A phenylalanine on one of the target's helices is the landmark of this site, with two helices of the binder closing around it. The target is 6,7-dimethyl-8-ribityllumazine synthase from the Bacteroidota/Chlorobiota group, an enzyme of riboflavin biosynthesis, and the binder is a 78-residue minibinder.

Target sequence: MFVRYNAKFTHQEELTMASPGTPEPLKTSTTGTKHITIIAARWHGTVVDALVQGALAVLSDHPHCTVSVLRCPGTFELPTLAEAVARKKVTNAIIALGCVVKGETPHFDFVAAPVAQSLNSISVHHCLPVIMGVLTTLTMEQALDRAGGNHGNKGADAAHAALEMITVLDTITMGDQR

Starting design: SEEMSEEEEEEEKEKMVKILQELFEEVFEVLRNDGSEEELEEVFERHRKRFREEIPDPDEIVEILDDMERLILKFMNQ

Folding the sequences together gives this model.
């Protein structure tokens, strides 16, 4: 569920096209209900579920956001699921969550790069925020540290980024009614 | 002596990344053009063949491609 951020953000200002000496920072604003789709791998479920919970905790503070969660077998499947979701044109951002730990597959070194590139390609093609929250770590302990442990929660970070990008695009593109 | 040089390992990794990137782009093209399940199956079969021919020990990545194909076909039927 998504509503205007009355307690946190006061008002969207029109982005000035004049050339100010220092560009004014964009103010966060909302123009209605926004939908965020989380796509999350099932592989390494303890870690990825913690990433999902971190993202949901951030999004729960934004009552005008509604959230859907979709699962897929592993990190390799994230780009195709993201493309399928993006094509439906029913979401304002995608958060892609997964985890790959070294030694679990002989292909560890080249899982993240094609996935990241494909998620970026989807984002550009559809003009849609697609935030990658995929952990690629040497050990499971490192992954847990980044899924709510000593190094924060990458799922929460991805949700913050998704919200920021929704606001930026709402200021620029959604006002065009395209 | 060593099983494979660092240069040979890096070349194999680069080849795998390139094949995977091309697979994703071809899959996206089929989906974006409202392509048929048969067109999708042909993309996956072609790339499975590439892995079998160009990559040593291709069985694991071929199984991953099978899983990807099943996921997409399931999604297309919803």
């Amino acid at each position: 569920m998504f509503v205007r951020y009355n307690a946190k953000f006061t008002h969207q200002e029109e982005l000035t096209m004049a050339s100010p000496g220092t560009p004014e920072p964009l103010k966060t604003s909302t123009t209605g209900t926004k939908h965020i789709t989380i796509i999350a791998a099932r592989w390494h479920g303890t870690v990825v579920d913690a990433l999902v919970q971190g993202a949901l905790a951030v999004l729960s503070d934004h009552p005008h956001c509604t959230v859907s969660v979709l699962r897929c077998p592993g990190t390799f499947e994230l780009p195709t699921l993201a493309e399928a979701v993006a094509r439906k044109k029913v979401t304002n951002a995608i958060i892609a969550l997964g985890c790959v730990v070294k030694g679990e597959t002989p292909h560890f070194d080249f899982v993240a790069a094609p996935v990241a590139q494909s998620l970026n390609s989807i984002s550009v093609h559809h003009c849609l925020p697609v935030i990658m929250g995929v952990l690629t770590t040497l050990t499971m302990e490192q992954a847990l540290d980044r899924a709510g442990g000593n190094h924060g929660n990458k799922g929460a970070d991805a949700a913050h980024a998704a919200l920021e990008m929704i606001t930026v695009l709402d200021t620029i593109t959604m006002g065009d009614q395209r | 002596s060593e099983e494979m040089s660092e240069e040979e390992e890096e070349e194999e990794k680069e080849k795998m990344v390139k094949i995977l990137q091309e697979l994703f782009e071809e899959v996206f093209e089929v989906l974006r053009n409202d392509g048929s399940e048969e067109e999708l199956e042909e993309v996956f079969e072609r790339h499975r063949k590439r892995f079998r021919e160009e990559i040593p020990d291709p069985d694991e990545i071929v199984e991953i491609l099978d899983d990807m194909e099943r996921l997409i076909l399931k999604f297309m039927n919803q």

That phenylalanine is the target's Phe76. The binder's first helix runs past it, from the target's Phe110 and Pro114 to Glu83 and Arg87, while its third helix reaches from His107 to Ala84. Each design is made from, and compared with, the best so far, called the template. All structures and binding outcomes here are computed, and none has been checked by experiment.

## Design 1: R32K

The binder's Arg32, on the first helix, forms a salt bridge with the target's Glu83, lies against His125 and makes a backbone hydrogen bond to Arg87. With lysine there, the design comes out far behind in the prediction. It yields no reliable bound structure, so there are no new contacts to inspect. Lysine keeps the charge, which suggests that the reach or flat shape of arginine's guanidinium group matters.

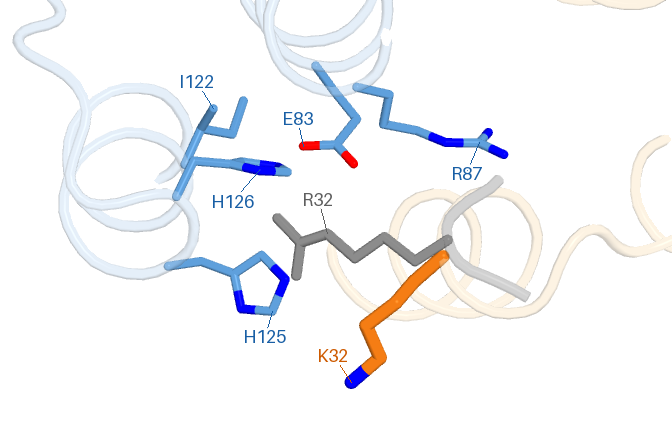
R32K near the target's Glu83, Arg87 and His125, with the old side chain in gray, the new one in orange and target residues in blue. In every panel, a dashed line is a polar contact in that particular model; only those that persist from model to model count as bonds in the text.

## Design 2: I61K

On the binder's third helix, Ile61 rests against the target's Phe76 and His107. The lysine version is expected to be a weaker binder. It too cannot be placed on the target with confidence, but a charged group is plausibly a poor substitute for a hydrocarbon beside these rings.

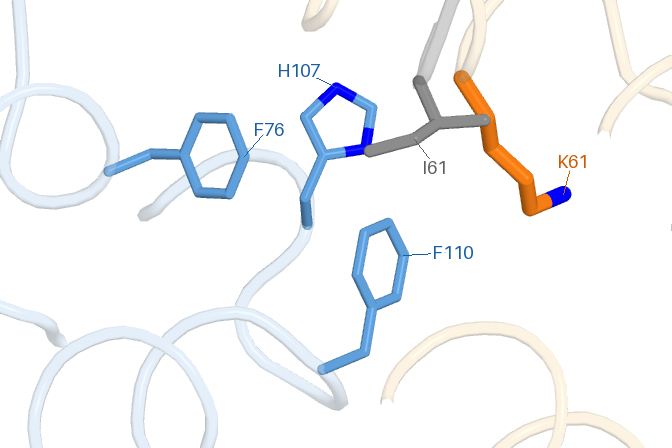
I61K beside the target's Phe76, His107 and Phe110.

## Design 3: L71F

Farther along the third helix, the binder's Leu71 touches only the target's Glu77. Phenylalanine puts the design far ahead in the prediction, and it becomes the template. The ring keeps Glu77 and adds the target's Cys72, Pro73 and Leu81, probably covering a largely nonpolar patch beyond leucine's reach. The gain comes even though the binder's Lys13 loses its salt bridge to Asp109 and its Glu60 loses contact with Thr105 and His107.

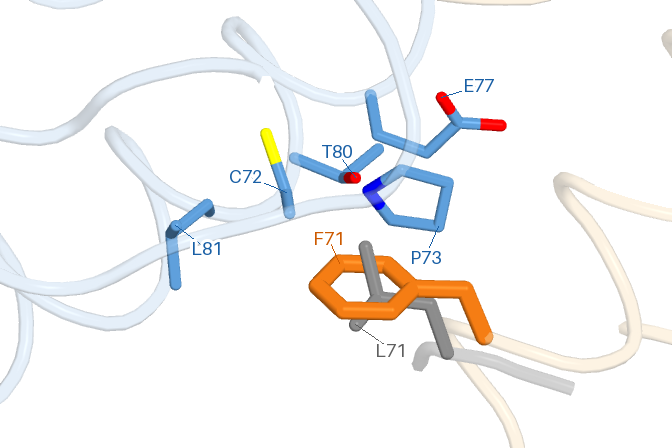
L71F among the target's Cys72, Pro73, Glu77 and Leu81.

## Design 4: K13W

In the new template, Lys13 of the binder's first helix leans on the target's Phe110. Tryptophan here is expected to make a weaker binder. It does touch more of the target, meeting Asp109, Phe110 and Ala113 and hydrogen bonding to the Asp109 backbone, but the binder's Phe28 loses Thr80. The bulky ring may shift the helix at a cost to packing farther along.

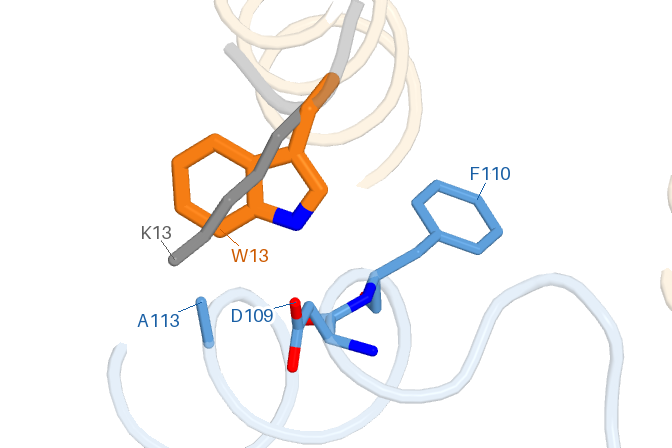
K13W next to the target's Asp109, Phe110 and Ala113.

## Design 5: V17M

One turn on, the binder's Val17 sits against the target's Pro114. Methionine leaves the prediction essentially unchanged, so the template stays. The longer side chain still meets only Pro114, apparently finding nothing more to fill. Elsewhere, a new backbone hydrogen bond from the binder's Met68 to the target's Glu77 brings no evident benefit.

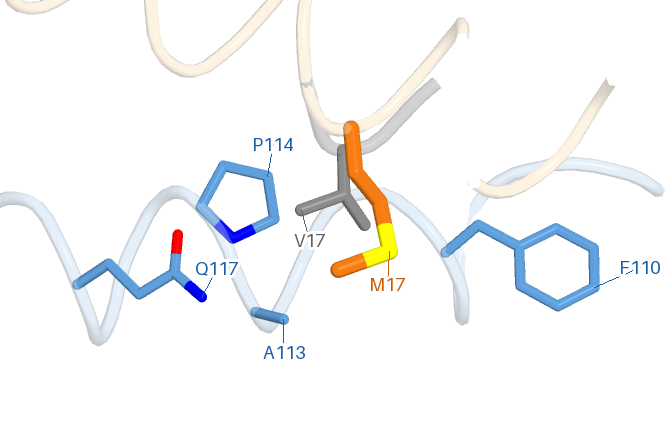
V17M with the target's Phe110, Pro114 and Gln117.

## Design 6: L31M

The binder's Leu31, near the end of the first helix, engages the target only through a backbone hydrogen bond to Arg87. The methionine design is expected to be a stronger binder and takes over as the template. Met31 keeps that bond and also lies against the target's Glu83 and Ala84. Its unbranched, flexible side chain probably settles onto a surface that leucine misses.

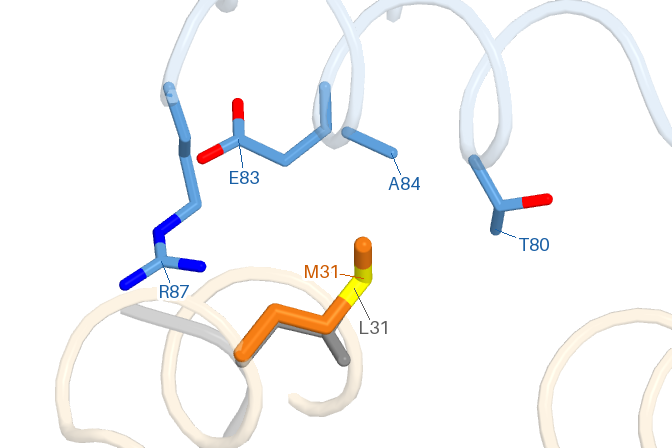
L31M by the target's Glu83, Ala84 and Arg87.

## Design 7: V17I

The binder's Val17 now touches both Phe110 and Pro114 of the target. Isoleucine comes out level in the prediction and is not kept. It has the same partners as valine. Taken with V17M, this suggests that the position accepts several nonpolar side chains without rewarding extra size.

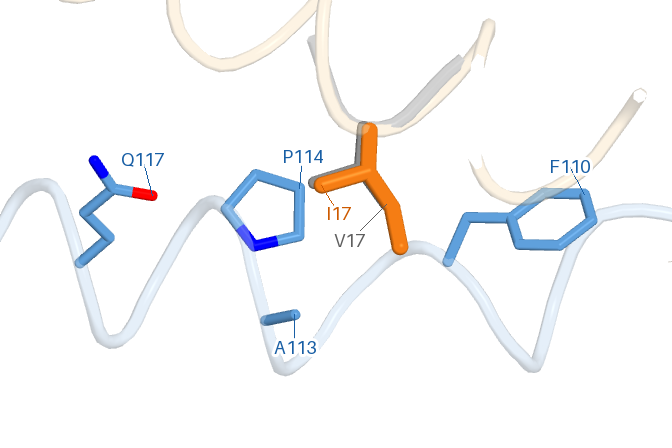
V17I beside the target's Phe110 and Pro114.

## Design 8: F24L

In the middle of the first helix, the binder's Phe24 nestles among the target's Pro79, Thr80, Pro114 and Ser118. The edit to leucine falls behind in the prediction. Leu24 loses Pro79 and only grazes the others. The space between these target helices seems to need the breadth of a ring, and being hydrophobic is not enough.

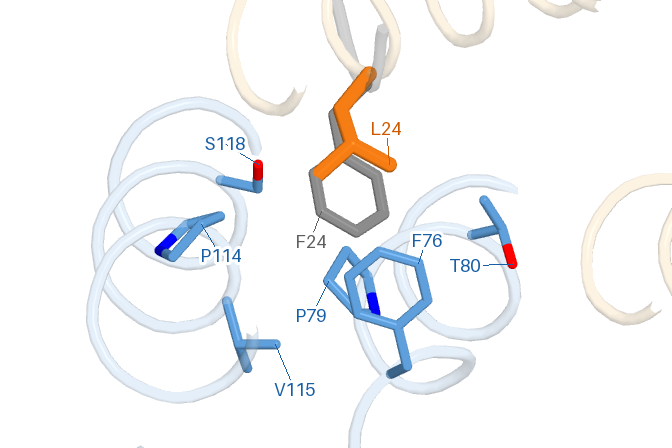
F24L among the target's Pro79, Thr80, Pro114 and Ser118.

## Design 9: K13A, F24I and E60K

In the binder, Lys13 touches the target's Phe110, Phe24 occupies the space just described, and Glu60 brushes Thr105 and His107. With all three edits, the design is expected to be a much weaker binder. Ala13 meets His107 and Phe110, Lys60 meets Thr105, and Ile24 retains only Pro114. The binder's Met16 loses Phe110, while its Glu12 gains His107 and its Met31 gains Thr80. Losing the ring at position 24 is a plausible cause, given F24L, but the edits cannot be separated.

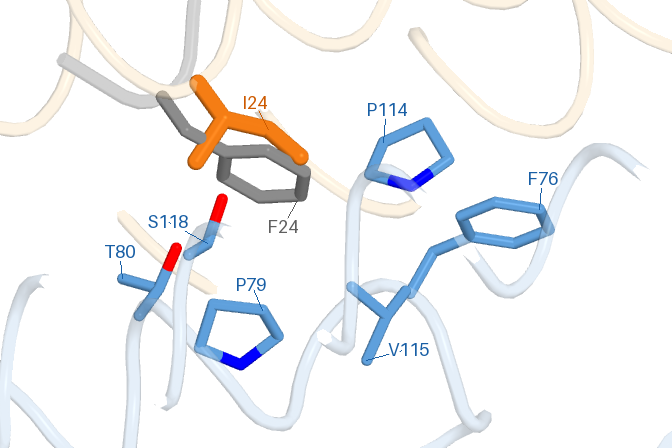
F24I with the target's Pro79, Thr80, Pro114 and Ser118.

## Design 10: M16V

Met16, on the binder's first helix, lies across the target's His107 and Phe110. Valine makes little difference to the prediction, and the template stands. Val16 holds Phe110 but lets go of His107, while the binder's Lys13 regains its salt bridge with Asp109. The changes may offset each other, or both may matter little.

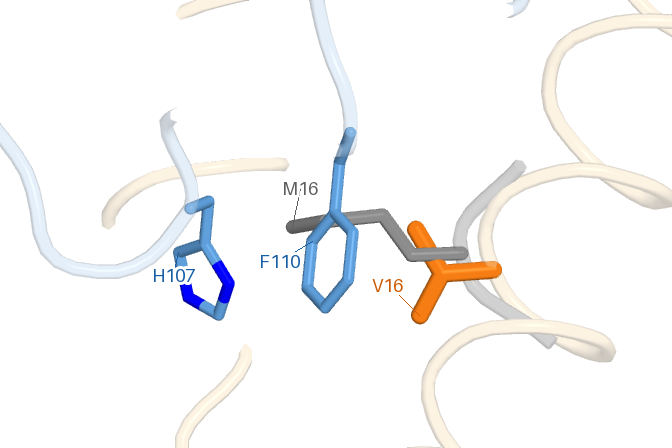
M16V near the target's His107 and Phe110.

## Design 11: I64M, I72V and F75L

These edits all lie on the binder's third helix, where Ile64 contacts the target's Phe76, Ile72 contacts Thr80 and Phe75 contacts Ala84. Together they come out ahead in the prediction, and all three enter the template. Met64 and Val72 keep the same partners, while Leu75 reaches Thr80 and Leu81 as well as Ala84. Smaller side chains may let this end of the helix sit more snugly, although no single edit can be credited.

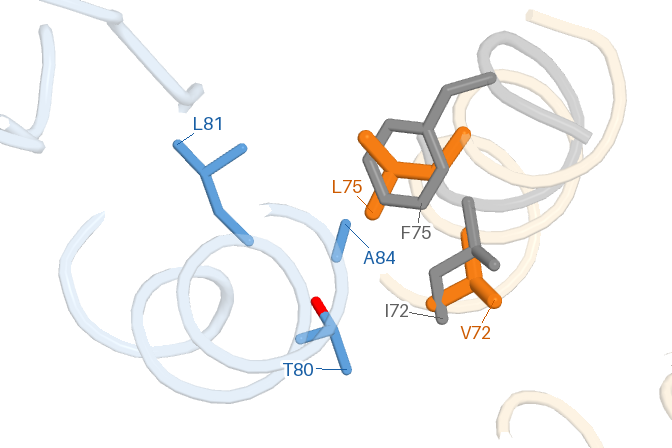
F75L and I72V facing the target's Thr80, Leu81 and Ala84.

## Design 12: Q21N, E60D and D67H

The binder's Gln21 touches the target's Pro114 and hydrogen bonds to Gln117, its Glu60 hydrogen bonds to Thr105, and its Asp67 skims Glu77. The edited design is expected to bind about as well as the template and is not adopted. Asn21 keeps only Pro114, Asp60 lightly brushes Pro106 and His107, and His67 remains marginal at Glu77. Both hydrogen bonds vanish without clear cost, suggesting that they contribute little.

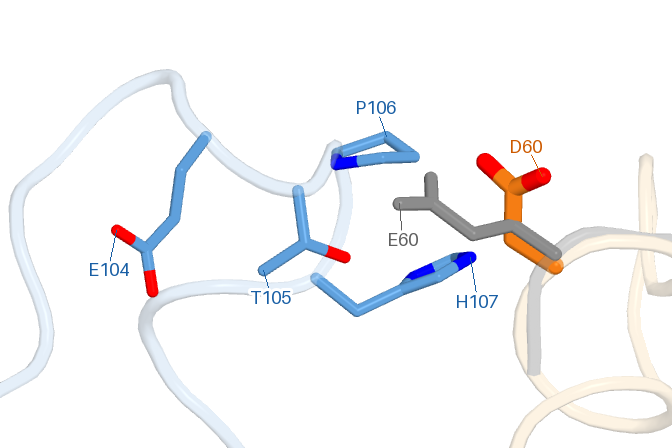
E60D by the target's Thr105, Pro106 and His107.

## Design 13: F28M, V72N and L75H

The binder's Phe28 spans the target's Pro79, Thr80, Glu83, Ser118 and Ile122. Its Val72 rests on Thr80, and its Leu75 on Thr80, Leu81 and Ala84. This combination lands far behind in the prediction. Met28 keeps only Glu83 and Ile122, and His75 only Ala84, while Asn72 stays on Thr80 and adds a hydrogen bond to it. The binder's Phe24 gains Val115 and its Phe71 gains Thr80. Those additions probably cannot repay the lost nonpolar packing, though each edit's share is unknown.

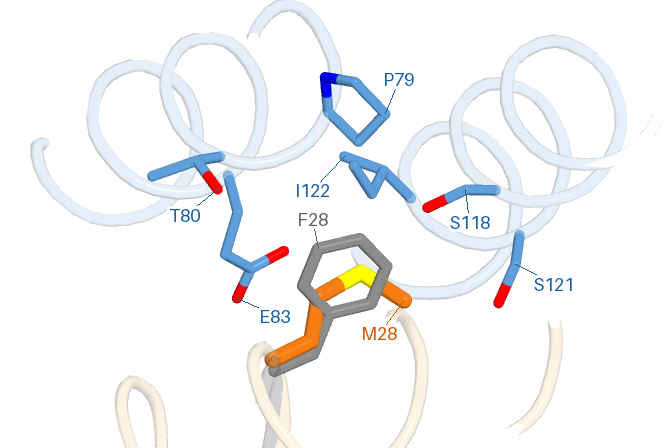
F28M amid the target's Pro79, Thr80, Glu83, Ser118 and Ile122.

## Design 14: E60D, I61M and F71W

On the binder's third helix, Glu60 bonds to the target's Thr105, Ile61 touches His107, and Phe71 covers Cys72, Pro73, Glu77 and Leu81. The prediction is about even with the template, which remains in place. Asp60 hydrogen bonds to His107 instead, and Met61 keeps its contact with His107. Trp71 covers the same patch as phenylalanine and adds a hydrogen bond to Thr80. Either ring appears to serve, unless the other edits mask a difference.

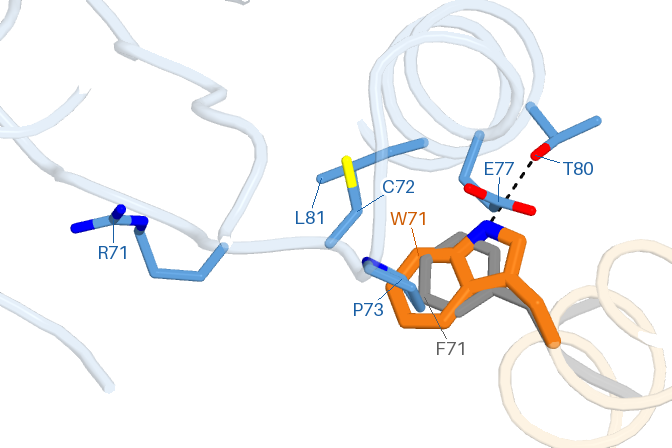
F71W with the target's Cys72, Pro73, Glu77, Thr80 and Leu81.

## Design 15: E60D

Here the binder's Glu60, which touches and hydrogen bonds to the target's Thr105, is shortened on its own. The design is expected to be neither a stronger nor a weaker binder, and is not kept. Asp60 hydrogen bonds to Thr105 and to His107, including its backbone. The binder's Ile55 takes over from Ile61 against His107, and its Met64 gains Val111. Extra hydrogen bonds on this loop may merely replace bonds to water.

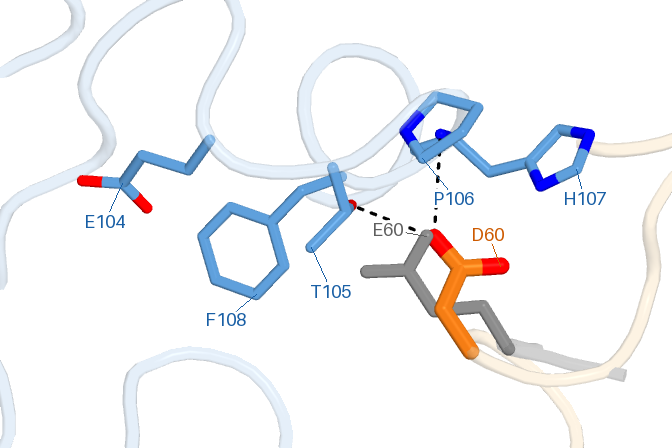
E60D alongside the target's Thr105 and His107.

## Design 16: Q21N

The binder's Gln21, which lies against the target's Pro114 and Gln117 and hydrogen bonds to the latter, is likewise shortened alone. It ties with the template in the prediction, so glutamine stays. Asn21 keeps Pro114 and the hydrogen bond but no longer rests against Gln117, and the binder's Ile61 loses His107. Either amide seems adequate.

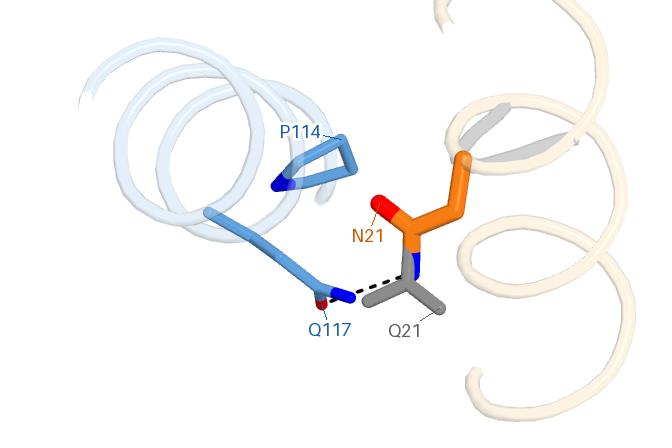
Q21N beside the target's Pro114 and Gln117.

## What the target wants

The best design overall is Design 11, which carries L31M, I64M, L71F, I72V and F75L. It is expected to be a much stronger binder than the starting design, and its interface is predicted with confidence.

Final sequence: SEEMSEEEEEEEKEKMVKILQELFEEVFEVMRNDGSEEELEEVFERHRKRFREEIPDPDEIVEMLDDMERFVLKLMNQ

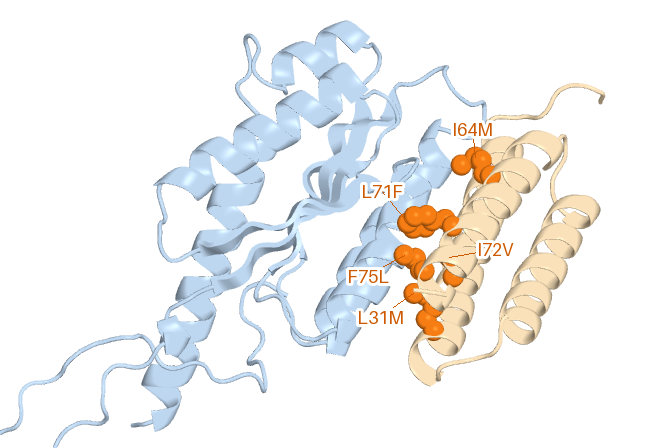
The whole final complex, with the target in pale blue, the binder in pale orange and side chains that differ from the start as orange spheres.

The predictions favor a nonpolar core spread over both binder helices. An aromatic ring at binder position 71, covering the target's Cys72, Pro73 and Leu81, gives the largest gain. The binder's Phe24 suits the space between the target's Pro79 and Pro114, and Phe28 beside it looks worth keeping, though it is never edited alone. Around the target's Phe76, the best design places Leu20, Phe24, Met64, Leu65 and Met68. Along Thr80 to Ala84, the predictions favor methionine at binder position 31 and, as a set with Met64, the compact Val72 and Leu75. They also favor arginine at binder position 32, paired with the target's Glu83.

Binder positions 16, 17, 21 and 60 tolerate conservative edits, and added hydrogen bonds at the rim bring no predicted gain. The predictions argue against lysine at 32 or 61, tryptophan at 13, a smaller aliphatic side chain at 24, and trimming Phe28 while making 72 and 75 polar.